User: What chemical problem does this site on the RES domain-containing protein from Betaproteobacteria pose for a nanobody?

Advisor: It combines an exposed strand, whose backbone offers hydrogen bonds, with an acidic helix and a hydrophobic patch. A binder has to satisfy polar groups and cover greasy ones within a small area.

User: Here is the target: MKDGAPVIRDTDILDYLSGLSTERFSGTVYRATRTGLNPTTPSTSGGRWMLRESTAVLYTSTVRDGAMAELSFHLGMLTPLPAKQMVLHGLQIETKKTIRIGREDFLALGIDDNRFAEIAYDRAQLIGDAAAFLGYDGILVPSARWTCENLVVICDNHDISLPIDLVSSEDVDWQAWARAHGFITTP

And the starting nanobody: EVQLVESGGGLVQPGGSLRLSCAASGVTFRPVGAGWFRQAPGKGREFVATHLDYKGKERTNYADSVKGRFTISRDNAGNSVYLQMNSLRAEDTAVYYCLFLILPSPTSTLAYDYWGQGTQVTVSS

The predicted pose of the binder on its target:
């Protein structure tokens, strides 16, 4: 646990999530990295579903294009556009106690569905923190960038006897993909 | 102001039992949740068990690795949380940390985490 501001948990979110059914997930998920980085290394830098410096998570997409969309959105915001070589990885993952959050849950959770694609993540991050407290090892959530689900693996709760296996790696031209799908425009 | 005191750790043989206790002082309102987490050397902090008691709903959750062997419980006031650990194994060796979720007021929906200092449990023959 890092020193810093106290972790805050929304008790209505805790109550809602604690009533959800859990499921096992088993399948291939996708994540992109720069060349040479380990795609199974968790992040503590935060994101849509987890506060910065809270718990270690592995952000993945359940489809290849979902991972490409996430990559293209974030790199496409940079100036100049990065020319670095990107690698798309397939990871075989199993989880034991995963909850599923659909857009139908957003009203009860206080997420504005019309603004879900926006970068202000305050409600979704409280949801991720609540899921971590409740011992869930994963959250299946809608992607904001592609028509698919993302799997957020809560690494501190993930059963260490279930390895996360790298099963494929593919060099990708992210700029070509991003242009073809409207995430960036011509220079 | 809020202080947590953990106790009950120690050295035990495989197959043995321990009961961990954690008492909160300086608490104005009954904590809405409590839990136990553990950390083995060179590893991240691992979820063990949580208890949530909010608006008349009571729920417990356990890590699969301890389910059936460990039991989380609280006293009636809710200011103490316990972990009964049975059938202990070498892989249960860790520093165990208690956690309380405490509301600053009865109308708040935002609870703060309060963590204990940790108590060592060592399972060794």
């Amino acid at each position: 646990m890092k020193d810093g501001a106290p972790v805050i948990r929304d008790t209505d979110i805790l109550d809602y999530l604690s009533g959800l059914s859990t499921e096992r997930f088993s399948g291939t998920v996708y994540r992109a990295t720069r060349t040479g980085l380990n795609p199974t290394t968790p992040s503590t830098s935060g994101g849509r579903w987890m506060l910065r410096e809270s718990t270690a998570v592995l952000y993945t997409s359940t489809v290849r294009d979902g991972a490409m969309a996430e990559l293209s959105f974030h790199l496409g915001m940079l100036t100049p556009l990065p020319a670095k070589q990107m690698v798309l990885h397939g990871l075989q993952i199993e989880t034991k106690k995963t909850i599923r959050i659909g857009r139908e849950d957003f009203l009860a959770l206080g997420i504005d569905d019309n603004r879900f694609a926006e970068i202000a993540y305050d409600r979704a991050q409280l949801i991720g923190d609540a899921a971590a407290f409740l011992g869930y090892d994963g959250i299946l959530v809608p992607s904001a960038r592609w028509t698919c689900e993302n799997l957020v693996v809560i690494c501190d709760n993930h059963d260490i006897s279930l390895p996360i296996d790298l099963v494929s790696s593919e060099d990708v031209d992210w700029q070509a993909w991003a242009r073809a799908h409207g995430f960036i425009t011509t220079p | 102001e809020v202080q947590l005191v953990e106790s009950g750790g120690g050295l035990v043989q495989p197959g043995g039992s321990l009961r961990l206790s954690c008492a909160a002082s300086g608490v104005t309102f009954r904590p809405v949740g409590a839990g136990w987490f553990r950390q083995a050397p060179g590893k991240g902090r691992e979820f063990v068990a949580t208890h949530l008691d909010y608006k008349g709903k009571e729920r417990t959750n356990y890590a699969d690795s301890v389910k059936g062997r460990f039991t989380i419980s609280r006293d009636n006031a809710g200011n103490s949380v316990y972990l009964q650990m049975n059938s202990l194994r070498a892989e249960d060796t860790a520093v165990y940390y208690c956690l309380f979720l405490i509301l600053p007021s009865p109308t708040s929906t935002l609870a703060y985490d309060y963590w204990g200092q940790g108590t060592q449990v060592t399972v060794s023959s």

How do they meet?

Advisor: All structures and outcomes here are computed, with no lab measurement behind them. Numbering runs sequentially along each chain, without an antibody scheme. The binder's CDR3 pairs with the target's strand region, Val7 to Thr11. CDR2 faces the helix carrying target Asp12, Asp15 and Ser18, while framework and loop residues cover target Phe133 and Leu134.

User: CDR3's Thr109 hydrogen-bonds through the backbone with target Thr11. Does the Thr109→Ile variant hold on more tightly?

Advisor: Seemingly not; its predicted grip loosens. No reliable bound arrangement emerges, so I can only infer that a larger, nonpolar side chain suits this polar spot poorly.

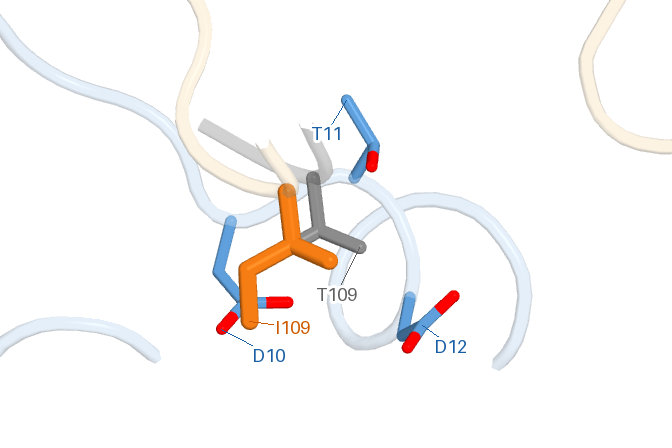
Thr109→Ile near target Asp10, Thr11 and Asp12, with the old side chain gray, the new one orange and target residues blue. The close-ups each come from a single predicted structure, whose polar contacts are dashed; the description keeps to bonds found in a majority of the models.

User: Tyr112, also in CDR3, rests against target Pro6 and Ile8. If we swap in Tyr112→Arg, does the binder hold on any differently?

Advisor: Yes, it is predicted to hold on better, and this becomes the working design. Arginine touches the same two residues, so its own contacts don't explain the gain. Elsewhere, binder Phe37 reaches target Phe133 and binder Tyr54 and Thr109 meet target Asp12, while two other contacts lapse.

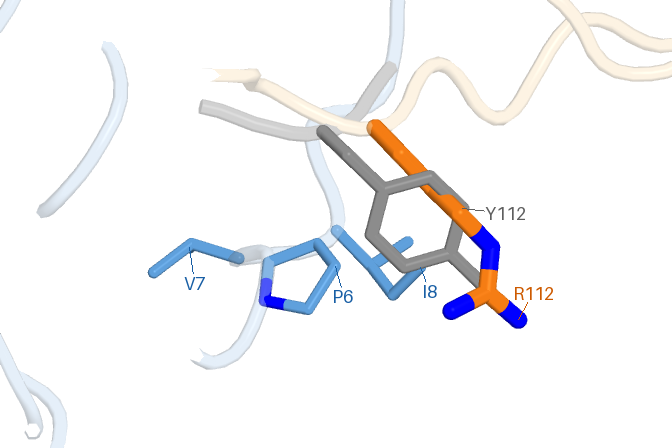
Tyr112→Arg beside target Pro6, Val7 and Ile8.

User: With that arginine lying against target Pro6 and Ile8, does Arg112→Ala show enhanced affinity over the working design?

Advisor: No, predicted affinity is diminished. Alanine only grazes target Val7 and Ile8, suggesting that this position needs enough length to cover the nonpolar surface.

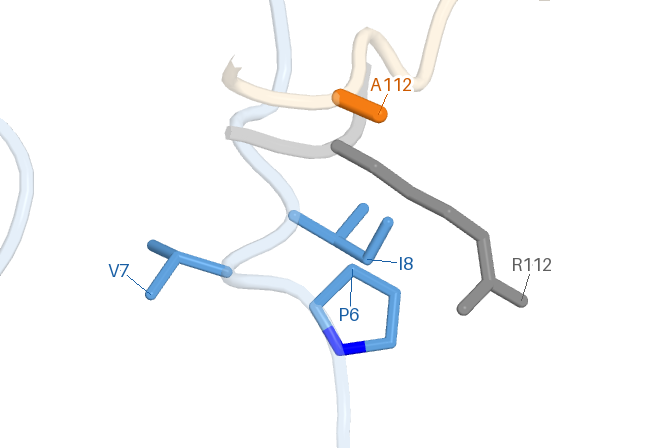
Arg112→Ala beside target Pro6, Val7 and Ile8.

User: CDR2's Arg59 forms a salt bridge with target Asp15 and touches Ser18, while CDR3's Ala111 pairs backbones with target Arg9. Should I expect Arg59→Gln/Ala111→Phe to boost binding?

Advisor: No, expect a steep decline, with no trustworthy model of the complex. Losing the charge or crowding the strand with a ring could each be responsible.

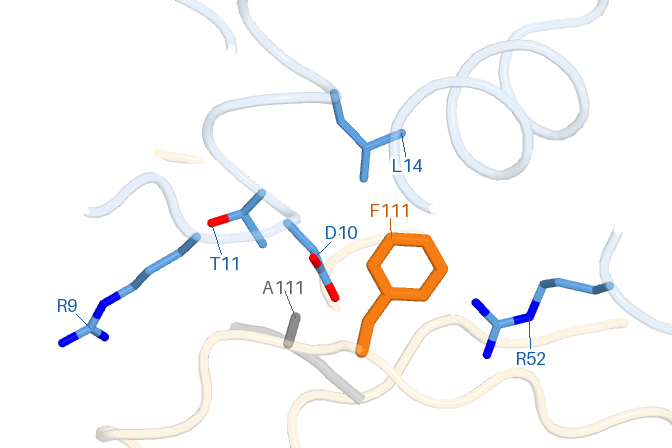
Ala111→Phe amid target Arg9, Asp10, Thr11, Leu14 and Arg52.

User: CDR2's Tyr54 hydrogen-bonds to target Thr11 and Asp12 and touches Asp15, the salt-bridge partner of binder Arg59. Does Tyr54→Val/Arg59→Tyr make this a better binder?

Advisor: Yes, by prediction it does, and both edits join the working design. Val54 sits against target Thr11 and Asp15 without hydrogen bonds. Tyr59 lies against target Asp15 and Ser18, hydrogen-bonding to Asp15's side chain and backbone. That fit may compensate for the lost salt bridge, though neither edit can take sole credit.

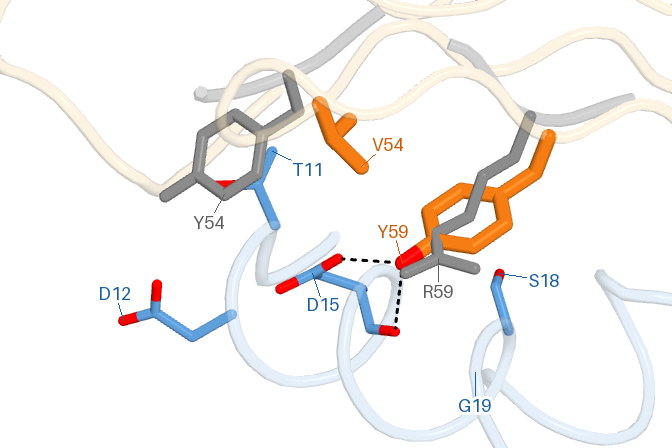
Tyr54→Val/Arg59→Tyr along target Thr11, Asp12, Asp15, Ser18 and Gly19.

User: In CDR3, Leu99 touches target Phe133, and Asp113 pairs backbones with target Val7 and forms a salt bridge with Arg9. Does Leu99→Val/Asp113→Glu hold on more tightly?

Advisor: Seemingly yes, in the prediction, so the working design takes both. Val99 still meets target Phe133. Glu113 keeps the pairing and salt bridge and also reaches Phe133. Its extra methylene may help cover that ring, but the valine could contribute too.

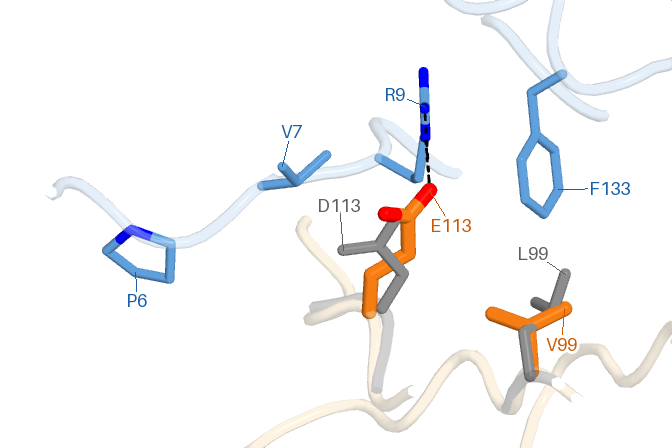
Leu99→Val/Asp113→Glu near target Pro6, Val7, Arg9 and Phe133.

User: Binder Tyr59 engages target Asp15 and Ser18, and CDR3's Leu101 touches target Arg9 and Phe133. With Tyr59→Ser/Leu101→Pro, does the hold change?

Advisor: Yes, it loses much of its predicted hold. Pro101 keeps both neighbours, but Ser59 merely brushes target Ser18 and loses the bonds to Asp15. Serine is probably too short, and proline may also strain CDR3.

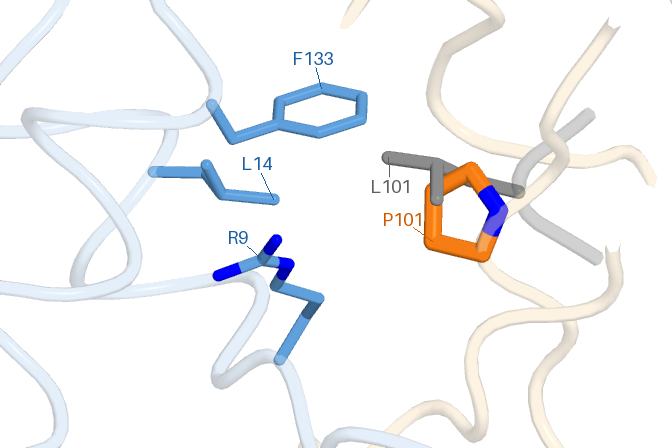
Leu101→Pro near target Arg9, Leu14 and Phe133.

User: Binder Ala111 pairs backbones with target Arg9. Does Ala111→Pro show enhanced affinity?

Advisor: No, computed affinity is greatly diminished. The model retains a backbone bond to target Arg9 and adds contact with Arg9 and Thr11, while binder Tyr59 loses its bond to target Asp15's backbone. These contacts hardly explain so large a drop. Proline lacks an amide hydrogen and restricts the backbone, which plausibly disturbs strand pairing.

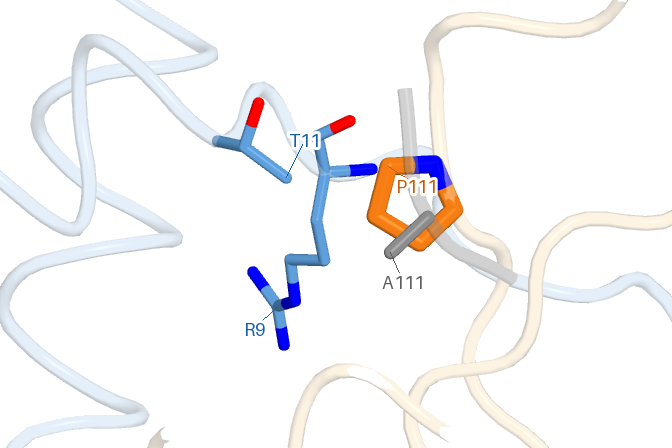
Ala111→Pro beside target Arg9 and Thr11.

User: CDR3's Leu110 lies against target Ile8 and Asp10. Should I expect Leu110→Met to boost binding?

Advisor: No, expect essentially no change. Methionine covers the same residues, apparently serving as an equivalent nonpolar chain. The working design keeps leucine.

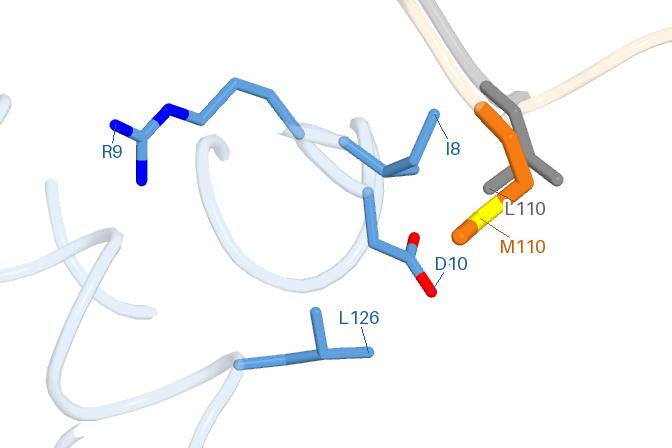
Leu110→Met near target Ile8, Arg9, Asp10 and Leu126.

User: Binder Val54 touches target Thr11 and Asp15, and binder Glu113 contacts target Val7, Arg9 and Phe133. Does Val54→Tyr/Glu113→Asp make a better binder?

Advisor: No, a worse one by prediction. Tyr54 regains its hydrogen bonds to target Thr11 and Asp12, and Asp113 keeps the salt bridge but no longer reaches target Phe133. Either reversion could be responsible, but extra hydrogen bonds evidently don't guarantee a gain.

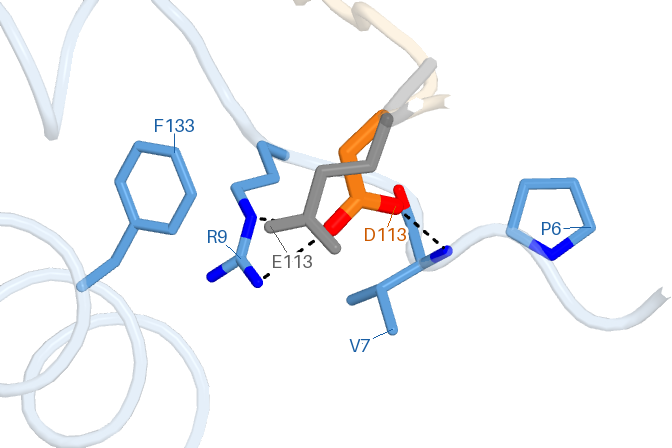
Glu113→Asp near target Pro6, Val7, Arg9 and Phe133.

User: Val54 again, against target Thr11 and Asp15, now with binder Leu101, against target Arg9 and Phe133. Does Val54→Lys/Leu101→Phe hold on more tightly?

Advisor: Seemingly not; its predicted grip loosens sharply, and the binder finds no convincing placement. Lysine might look suited to an acidic helix, but either its length or the bulkier ring at 101 could spoil the fit.

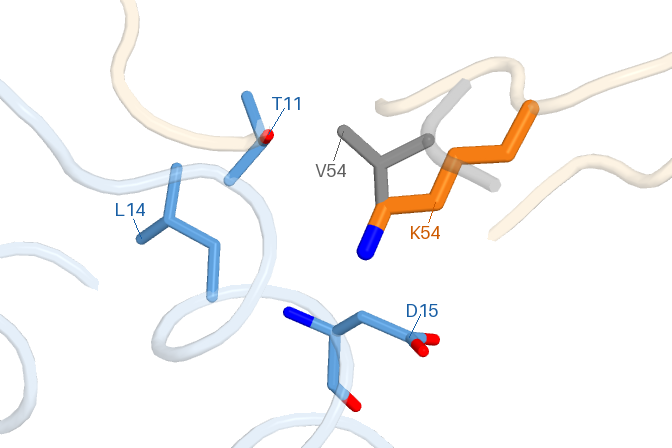
Val54→Lys near target Thr11, Leu14 and Asp15, with the variant laid onto the earlier design's pose.

User: Binder Tyr59 bonds to target Asp15, and binder Leu110 covers target Ile8 and Asp10. Does swapping in Tyr59→Arg/Leu110→Tyr alter the hold?

Advisor: Yes, it loses hold in the prediction. Arg59 restores the salt bridge to target Asp15 and hydrogen-bonds to Ser18, while Tyr110 keeps leucine's neighbours. Binder Arg112 slips off target Pro6. A ring may suit 59 better than a charge, although the edit at 110 confounds that reading.

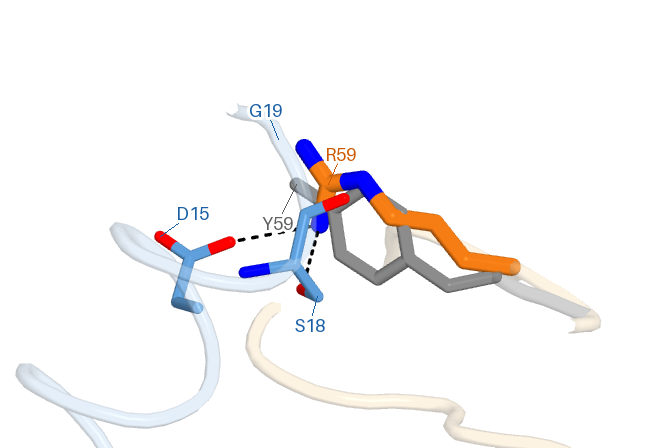
Tyr59→Arg beside target Asp15, Ser18 and Gly19.

User: Binder Leu101 meets target Arg9 and Phe133, and binder Arg112 now rests on target Pro6. Does Leu101→Tyr/Arg112→Gln show enhanced affinity?

Advisor: No, predicted affinity is much diminished, and the modelled complex is too uncertain to read. Both variants with an aromatic at 101 fare badly, hinting at limited room, but each carries a second edit.

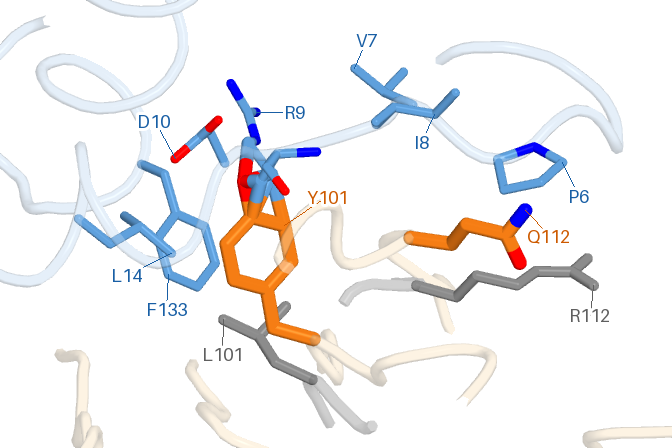
Leu101→Tyr/Arg112→Gln among target Pro6, Val7, Ile8, Arg9, Asp10, Leu14 and Phe133.

User: Binder Glu113 forms a salt bridge with target Arg9 and touches Val7 and Phe133. Should I expect a boost from Glu113→Gln?

Advisor: No, expect binding to stay about the same. Glutamine keeps the backbone pairing and both nonpolar contacts, and hydrogen-bonds to target Arg9. Reach therefore seems to matter more than charge here. Glutamate stays in the working design.

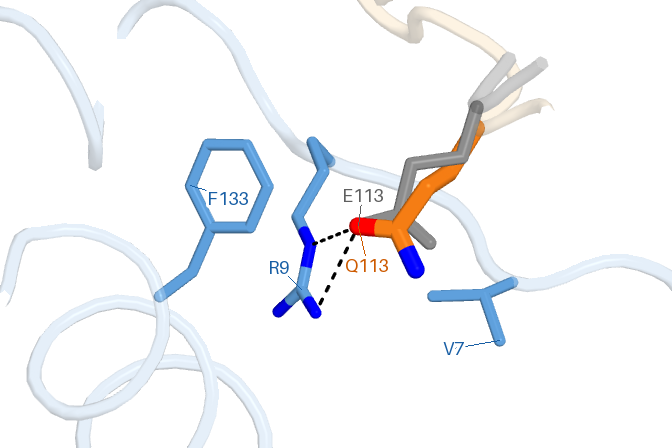
Glu113→Gln beside target Val7, Arg9 and Phe133.

User: Binder Tyr59 hydrogen-bonds to target Asp15 and lies against Ser18. Does Tyr59→Leu alone make a better binder?

Advisor: No, it is predicted to be far worse. Leucine touches only target Ser18, and binder Lys55 also loses contact with target Asp15. This isolates position 59 as important, presumably through tyrosine's ring, its hydroxyl or both.

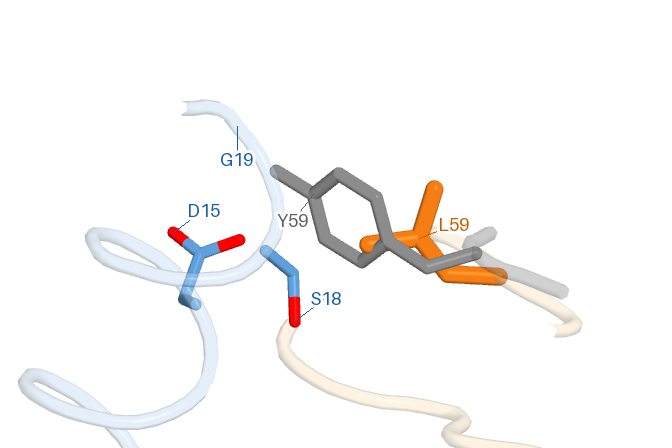
Tyr59→Leu beside target Asp15, Ser18 and Gly19.

User: CDR2's Leu52 only skims target Leu14, Ser18 and Leu134, while Tyr59 bonds to target Asp15. Does Leu52→Ala/Tyr59→Phe hold on more tightly?

Advisor: Seemingly not; its predicted grip stays similar, and the working design is unchanged. Ala52 just grazes target Leu134. Phe59 gives up the Asp15 bonds but lies against target Ser18, Leu134 and Tyr136, and framework contacts shift toward target Asp156. The hydroxyl thus looks dispensable, at least when alanine at 52 may be making room for the ring.

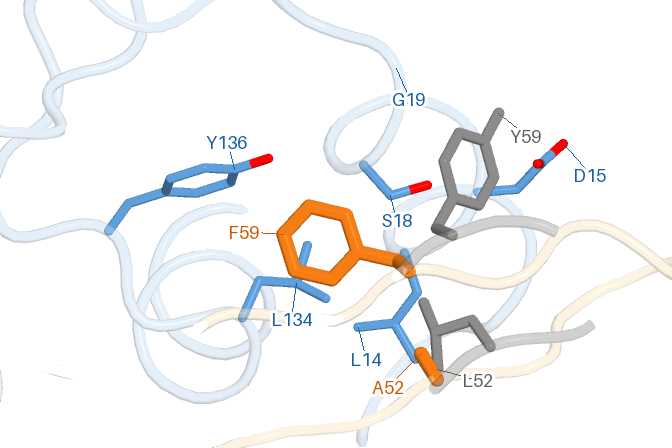
Leu52→Ala/Tyr59→Phe among target Leu14, Asp15, Ser18, Gly19, Leu134 and Tyr136.

User: Which design comes out best overall?

Advisor: The one carrying Tyr54→Val/Arg59→Tyr/Leu99→Val/Tyr112→Arg/Asp113→Glu. It is predicted to bind far better than the starting nanobody, with moderate confidence in its interface.

Its sequence is: EVQLVESGGGLVQPGGSLRLSCAASGVTFRPVGAGWFRQAPGKGREFVATHLDVKGKEYTNYADSVKGRFTISRDNAGNSVYLQMNSLRAEDTAVYYCVFLILPSPTSTLAREYWGQGTQVTVSS

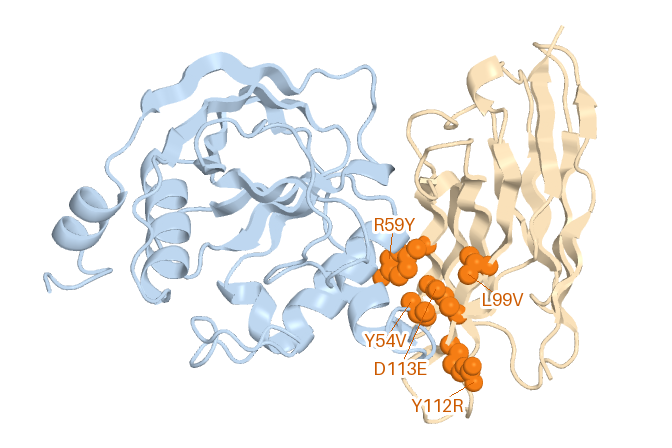
The whole final complex, target pale blue and binder pale orange, with side chains that differ from the start as orange spheres.

User: So what does this target want from a binder?

Advisor: The predictions favor a CDR3 whose positions 109, 111 and 113 pair backbones with target Thr11, Arg9 and Val7. That means keeping threonine at 109 and alanine at 111, with leucine or methionine at 110, arginine at 112, and glutamate or glutamine at 113 to reach both target Arg9 and Phe133. Binder Phe37, Val99 and Leu101 also cover Phe133, with Phe47 on target Leu134.

Along the helix, they favor an aromatic at 59, paired with valine at 54. Binder Lys55 and Lys57 supply salt bridges to target Asp12 and Asp15, though neither is varied here.

Single edits argue against isoleucine at 109, proline at 111, alanine at 112 and leucine at 59. Paired edits suggest, less firmly, avoiding aromatics or proline at 101, phenylalanine at 111, lysine at 54, and serine or glutamine at 59.